# Mutating a minibinder against a Penicillium DUF1993 domain-containing protein

Target sequence: MDLPSYSIYDGTFHPAKVALISLNHLLMKAEGHVNAATLLTAKLYADSKPFKFHVHQAIQKAEEMLAKLTHRPSTIFDPMQSFFEMHSTSAQVLGGLNIANRSVVTERGEDTELGIWPNGLTVSNRVEFANGVSLPNIFYHLTMVFEILCKEGVPLDEEDFNDGFLFLHHHE

Starting binder sequence: QAVFSRKAKRRSGGVNGVIVLEADSFDIDDFDPGEYLDSDDPDDIEILQANIHPDPQDPDKQLANIQVRFKGRLVVITVQTNAQ

Co-folded model of the target and the binder:
């Protein structure tokens, strides 16, 4: 008996939606924290990137994946300096994920994707790049956001990190 | 005026599916998220902000992304509407 088969759309857009919804939840937790404004520049360790950098990158990487899979140039977002800007930009990308055309995503998954790295090039199809680079980068930055908040004393656990999944699949 | 048709994009049996609406025009001052969110208490619902931008996949449309606090969580309702 076959279960529903893997779809390129569900294997890329669903995890990206999950990540952004979790990010929104973490941002709301951060905003409710005493001295919330200091969190924007908080770092995991000296010389590391601050919280706001990781928020920006999580959103930007999600937009880049969305744009590649929907046949358009990526929007390049300015660095965000406030929770208001972070929420606004995150919602824009999440809205794009929500309305994206499933058939276009399926068609574009097999297109060639060139990865440009400091030490050379990679050649893959677009689905391989999304699964191997785009999604891991989104979740990397989400993880950094989560860990910086934990370090700064925001009370968080695994359910907070998995909030996007819990929200979308909640059953009572 | 505005004509809404609710679309729910469901990936599972969950109650908090994706909410995408279509309308001829959109005015945040007339928007009532309580029509689309299942709540016993209207005080559980608060619009926090909205942004409006061109629909990148349809040049004749724009998207309004409404951020709502719903039962202590942030929910995004997306309204696709005609471009100005």
């Amino acid at each position: 008996m076959d279960l529903p088969s893997y779809s390129i759309y569900d294997g890329t857009f669903h995890p990206a939606k999950v990540a952004l919804i979790s990010l929104n939840h973490l941002l709301m937790k951060a905003e409710g924290h005493v001295n919330a404004a200091t969190l924007l520049t908080a770092k995991l360790y000296a010389d590391s990137k601050p919280f706001k950098f990781h928020v920006h990158q999580a959103i930007q990487k999600a937009e880049e994946m969305l744009a590649k899979l929907t046949h358009r140039p990526s929007t390049i977002f300015d660095p965000m300096q406030s929770f208001f800007e972070m929420h606004s930009t995150s919602a824009q990308v999440l809205g794009g994920l929500n309305i994206a055309n499933r058939s276009v995503v399926t068609e574009r998954g097999e297109d060639t994707e060139l990865g440009i790295w400091p030490n050379g090039l990679t050649v893959s199809n677009r689905v391989e790049f999304a699964n191997g680079v785009s999604l891991p980068n989104i979740f990397y930055h989400l993880t950094m956001v989560f860990e910086i908040l934990c370090k700064e004393g925001v009370p968080l656990d695994e359910e907070d990190f998995n909030d996007g999944f819990l929200f979308l699949h909640h059953h009572e | 005026q505005a004509v809404f048709s609710r679309k729910a994009k469901r990936r599972s049996g969950g109650v908090n599916g994706v909410i995408v609406l279509e309308a001829d025009s959109f005015d945040i001052d007339d928007f009532d998220p309580g029509e689309y969110l299942d709540s016993d208490d209207p005080d559980d619902i608060e619009i926090l902000q909205a942004n409006i931008h061109p629909d990148p996949q349809d040049p004749d449309k724009q998207l309004a992304n409404i951020q709502v606090r719903f039962k202590g969580r942030l929910v995004v309702i997306t309204v696709q509407t005609n471009a100005q």

All structures and effects on binding described here are computed predictions, not measurements.

## Glutamate 22 to aspartate

Binder Glu22, on strand 1, makes no steady contact with the target. Predicted affinity rises when it is shortened. Asp22 makes none either, so the contacts do not explain the gain. This mutant becomes the parent, the design on which further mutations are made.

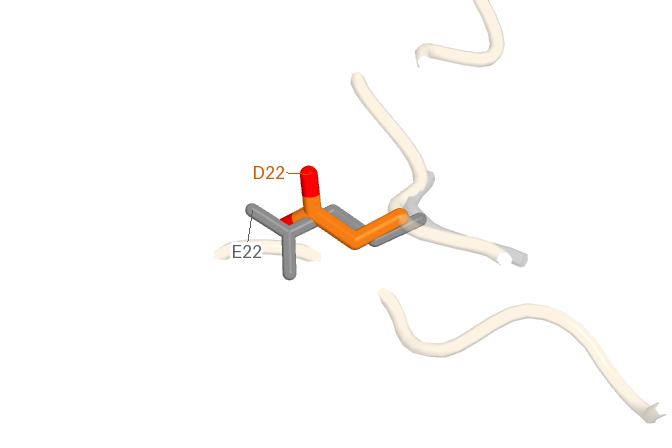
Glutamate 22 to aspartate, with the old side chain gray and the new one orange; target residues, blue in other close-ups, are too distant to draw. Throughout, dashed lines are the polar contacts of just the one model drawn; some don't hold up in repeat predictions, and the text doesn't count them.

## Arginine 73 to lysine

On strand 4, Arg73 forms a salt bridge with target Asp163 and rests against Phe167. The lysine mutant is predicted to bind worse, and the parent stays. Lys73 keeps the salt bridge but loses Phe167, while binder Asn16 loses a hydrogen bond. Arginine's flat guanidinium group probably offers the aromatic ring a surface that lysine lacks.

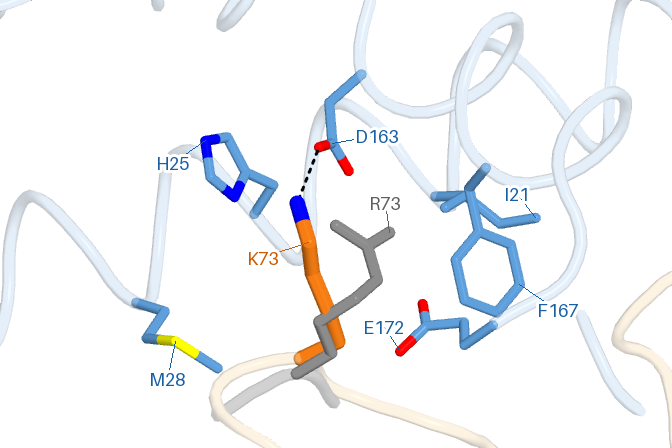
Arginine 73 to lysine, near target Asp163 and Phe167.

## Asparagine 16 to tyrosine

The binder's loop residue Asn16 hydrogen-bonds to the backbone of target His170. With tyrosine, predicted affinity falls sharply. Tyr16 instead reaches target Lys17, Ile21, Asn98 and Leu168, and binder Val20 leaves target Asn98 and Ile99. Accommodating the ring may cost more than its new contacts repay.

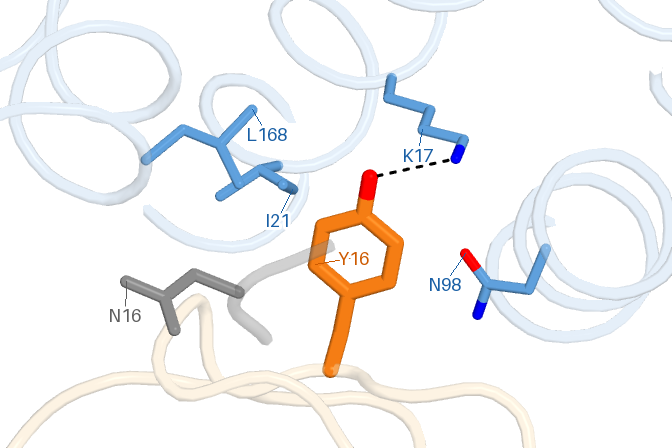
Asparagine 16 to tyrosine, with target Lys17, Ile21, Asn98 and Leu168.

## Arginine 11 to histidine, leucine 63 to proline, glutamine 67 to serine

Loop residue Arg11 grazes target Ile99. On strand 3, Leu63 lies against that same isoleucine, and Gln67 touches target His87 and Ala91, hydrogen-bonding to the histidine's backbone.

The combination is predicted to be severely damaging, and the binder can no longer be placed reliably. Proline lacks a backbone NH and may disrupt the strand, though its effect is not isolated.

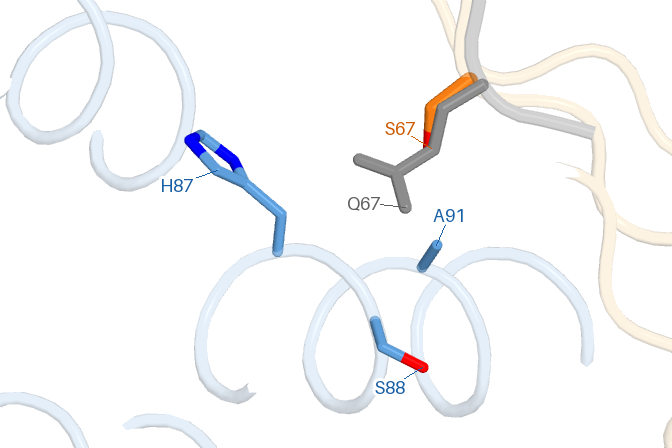
Glutamine 67 to serine, with target His87, Ser88 and Ala91.

## Asparagine 16 to histidine, glutamine 49 to valine, threonine 78 to glutamine

Asn16 bonds to the backbone of target His170. Gln49, on strand 2, touches target Phe84 and Ser88 and bonds to the former's backbone, while Thr78, on strand 4, meets target Gly95.

This mutant is predicted to bind far worse. Its placement is too uncertain to read contacts from, so no single mutation can be blamed.

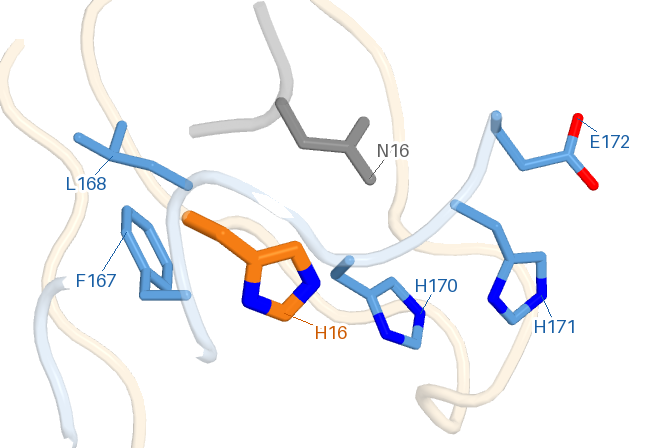
Asparagine 16 to histidine, near target Phe167, Leu168 and His170.

## Glutamine 49 to phenylalanine, asparagine 65 to aspartate, leucine 74 to tyrosine

All three positions face target helices: Gln49 contacts Phe84 and Ser88, Asn65 on strand 3 contacts Ala91, and Leu74 on strand 4 contacts Asn24, Met28 and His87. Together the mutations are predicted to stabilize the complex, and all are carried forward.

Phe49 spreads across target Phe84, His87, Ser88 and Ala91. Asp65 adds target Gln92, and Tyr74 keeps leucine's partners while hydrogen-bonding to target Glu31. Binder Gln67 now bonds to target Asn24 and His87, and binder Thr78 to target Asn98. Broader aromatic packing and the new hydrogen bonds plausibly outweigh losses elsewhere, including binder Asn51's bond to the backbone of target Ser88.

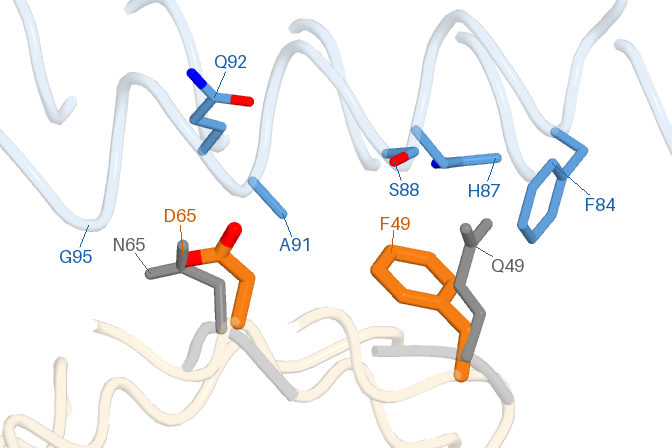
Glutamine 49 to phenylalanine and asparagine 65 to aspartate, with target Phe84, His87, Ser88, Ala91 and Gln92.

## Alanine 8 to serine, arginine 11 to glutamate, glycine 17 to alanine

Among these binder loop residues, Ala8 and Arg11 have no steady partner in the new parent, and Gly17 brushes target Phe167. Predicted affinity falls. Glu11 just reaches target Leu168, Ala17 has no lasting contact, and binder Gln67 loses its bond to target Asn24. An altered loop may disturb how the strands sit.

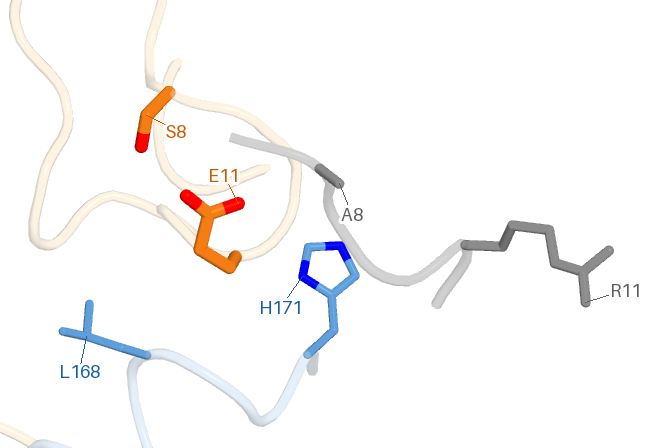
Arginine 11 to glutamate and alanine 8 to serine, with target Leu168 and His171.

## Lysine 9 to tyrosine, valine 20 to serine, phenylalanine 49 to threonine

Loop residue Lys9 has no steady partner, Val20 on strand 1 touches target Asn98, and Phe49 covers the target helix from Phe84 to Ala91. These mutations are predicted to destabilize the complex greatly. No dependable binding arrangement emerges, possibly because two hydrophobic contact residues become smaller and polar at once.

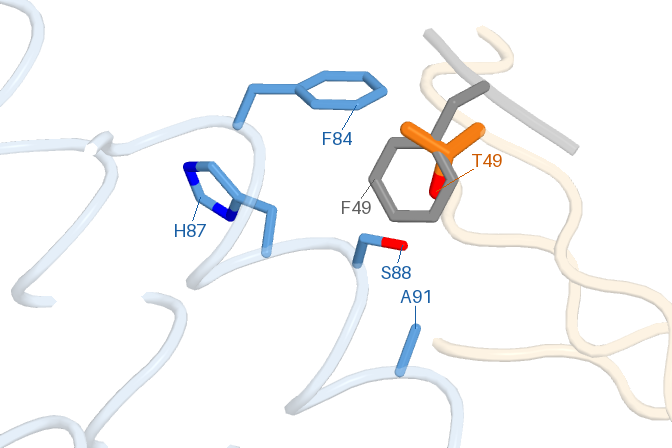
Phenylalanine 49 to threonine, with target Phe84, His87, Ser88 and Ala91.

## Valine 15 to isoleucine, phenylalanine 49 to methionine, tyrosine 74 to histidine

Loop residue Val15 leans on target Phe167. Phe49 and Tyr74 both touch target His87 and its surroundings, with the tyrosine also bonding to Glu31. Predicted affinity drops steeply, and the binder's position becomes uncertain. Flexible methionine and shorter histidine may be poor substitutes for the two large rings, but there are no reliable contacts to confirm this.

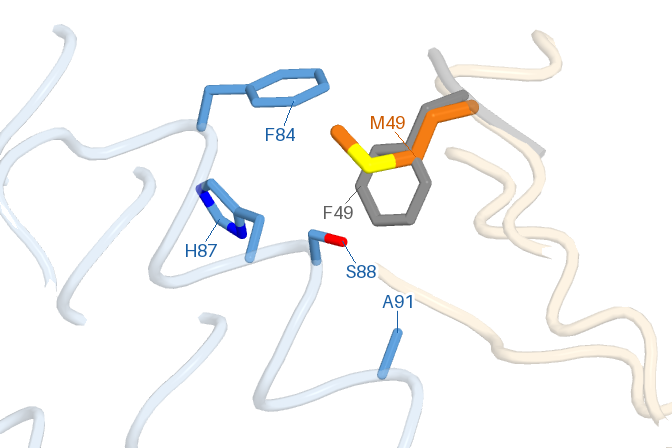
Phenylalanine 49 to methionine, with target Phe84, His87, Ser88 and Ala91.

## Lysine 7 to glutamate, phenylalanine 49 to aspartate, tyrosine 74 to leucine

Lys7 sits in a loop without steady contacts, whereas Phe49 covers the patch around target His87 and Tyr74 bonds to target Glu31. The mutant is predicted to bind worse than the parent.

Glu7 remains free, Asp49 retains only target Phe84, and Leu74 keeps its packing but cannot bond to Glu31. Binder Gln67 also loses its hydrogen bonds. As these appeared together with the two rings, the rings may help position it.

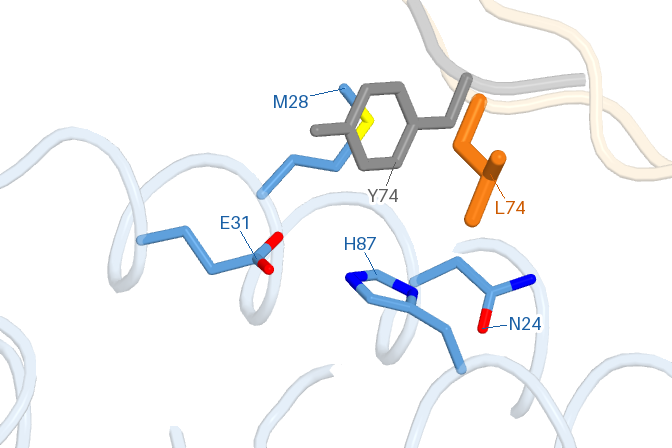
Tyrosine 74 to leucine, with target Asn24, Met28, Glu31 and His87.

## Glutamine 67 to phenylalanine

Gln67 hydrogen-bonds to target Asn24 and His87. This single mutation is predicted to be highly damaging. Phe67 touches both residues and Ala91, but its ring cannot replace the amide's hydrogen bonds, and binder Asp65 loses target Gln92. This spot appears to need a polar partner more than added bulk.

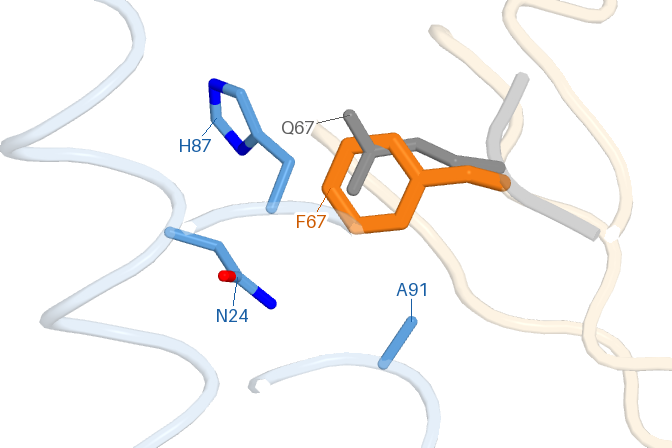
Glutamine 67 to phenylalanine, with target Asn24, His87 and Ala91.

## Valine 15 to leucine, isoleucine 52 to valine, threonine 81 to alanine

Val15 contacts target Phe167, while Ile52 on strand 2 and Thr81 on strand 4 have no steady target partners. The set is predicted to be advantageous, and this mutant becomes the parent.

Leu15 switches to target Leu168, Val52 and Ala81 stay out of contact, and binder Gln67 keeps its hydrogen bonds despite losing its packing against target His87. The leucine pair may make a better hydrophobic fit, although effects within the binder could also contribute.

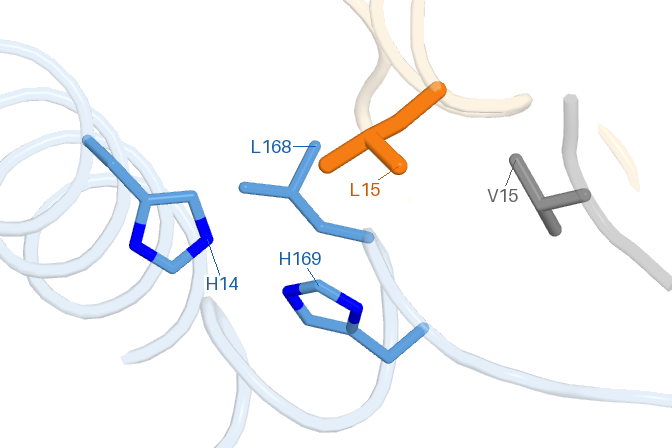
Valine 15 to leucine, with target His14, Leu168 and His169.

## Leucine 63 to asparagine

Leu63 lies against target Ile99. Asparagine is predicted to be tolerated, with essentially no change, so the parent keeps leucine. Asn63 still touches Ile99, as binder Thr78 and Gln80 now do, and binder Gln57 moves from target Thr70 to Arg72. These adjustments may offset the loss of hydrophobic surface.

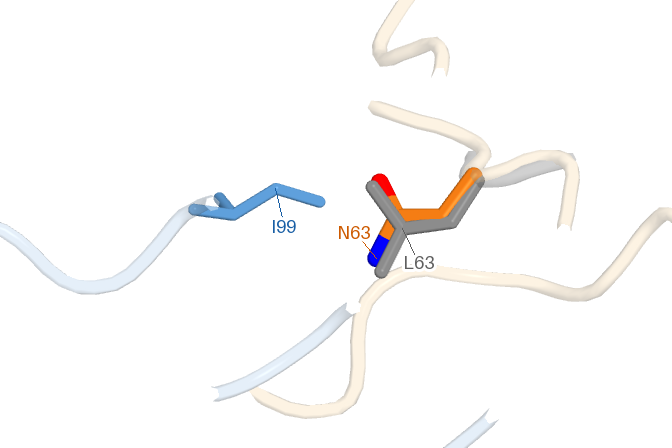
Leucine 63 to asparagine, beside target Ile99.

## Asparagine 16 to methionine, aspartate 55 to leucine, glutamine 67 to serine

In the binder's loops, Asn16 now only skims target Leu168 and His170, and Asp55 skims target Ile99. Gln67 bridges target Asn24 and His87. Predicted affinity falls by a wide margin.

Met16 settles against target His169 and His170, and Leu55 against Ile99, but Ser67 bonds only to His87, and binder Gln57 loses target Thr70. Serine is probably too short to span the gap, though the loop mutations may share responsibility.

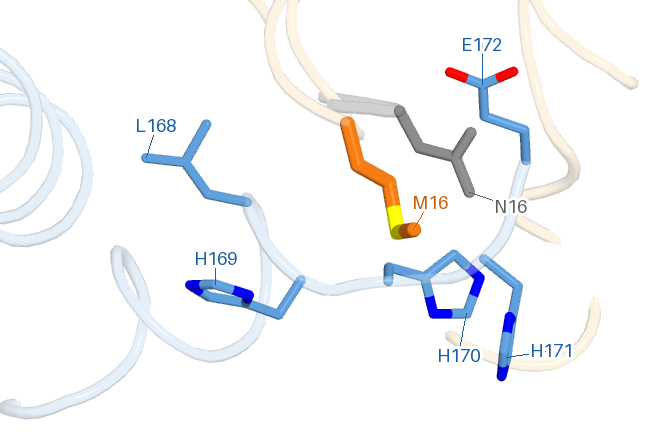
Asparagine 16 to methionine, near target Leu168, His169 and His170.

## Glycine 17 to tyrosine, aspartate 65 to tyrosine, tyrosine 74 to arginine

Gly17 lightly contacts target Phe167 and Leu168, Asp65 meets target Ala91 and Gln92, and Tyr74 sits by target Met28 and Glu31. Much weaker binding is predicted for the mutant.

The binder shifts, with Tyr17 against target Phe167 and His170, and Tyr65 against target Ala91 and Leu94. Arg74 takes over target Asp163 and Phe167 from binder Arg73, and Gln67 loses its bond to target Asn24. The new arginine seems merely to displace its neighbor while abandoning the tyrosine's site.

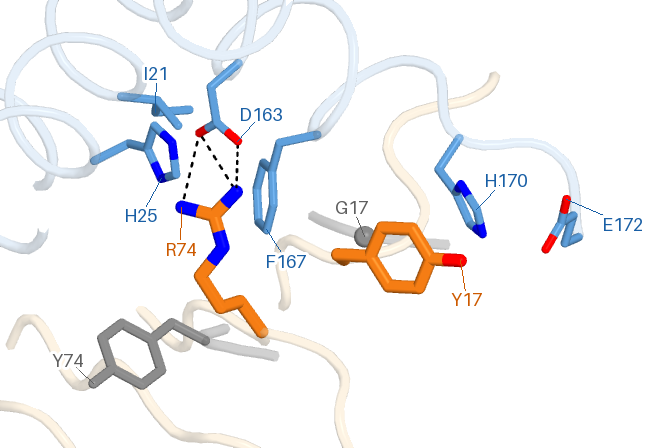
Tyrosine 74 to arginine and glycine 17 to tyrosine, near target Asp163, Phe167 and His170.

## The resulting design and what the target favors

The best design, predicted to bind far better than the start, carries Leu15, Asp22, Phe49, Val52, Asp65, Tyr74 and Ala81.

Final sequence: QAVFSRKAKRRSGGLNGVIVLDADSFDIDDFDPGEYLDSDDPDDIEILFANVHPDPQDPDKQLADIQVRFKGRYVVITVQANAQ

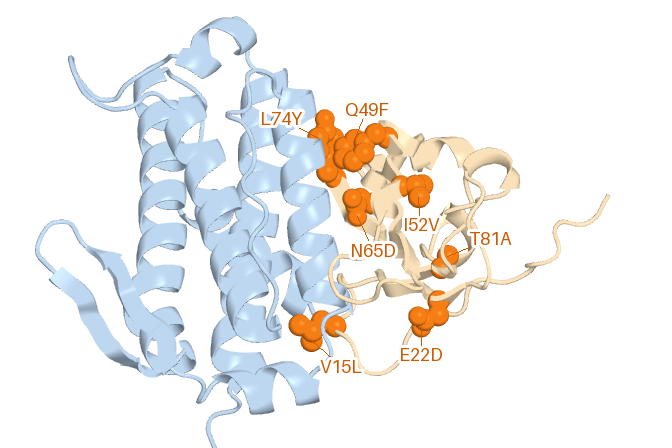
The final complex, with the target pale blue, the binder pale orange and the mutated side chains as orange spheres.

The predictions favor binder strands laid against the target's helices, combining packing with well-placed polar groups. Single mutations give the clearest support to glutamine at 67, bridging target Asn24 and His87, and arginine at 73, engaging target Asp163 and Phe167. Combined mutations point to phenylalanine at 49 for the target's Phe84 to Ala91 patch, tyrosine at 74 for target Met28 and Glu31, and perhaps leucine at 15 for target Leu168. Binder position 63 accepts either leucine or asparagine.

The predictions disfavor phenylalanine at 67, lysine at 73 and tyrosine at 16. With less certainty, they also argue against shortening Gln67, replacing the rings at 49 and 74, or putting proline in strand 3. Extra packing tends not to help when it costs existing hydrogen bonds and supplies no new ones.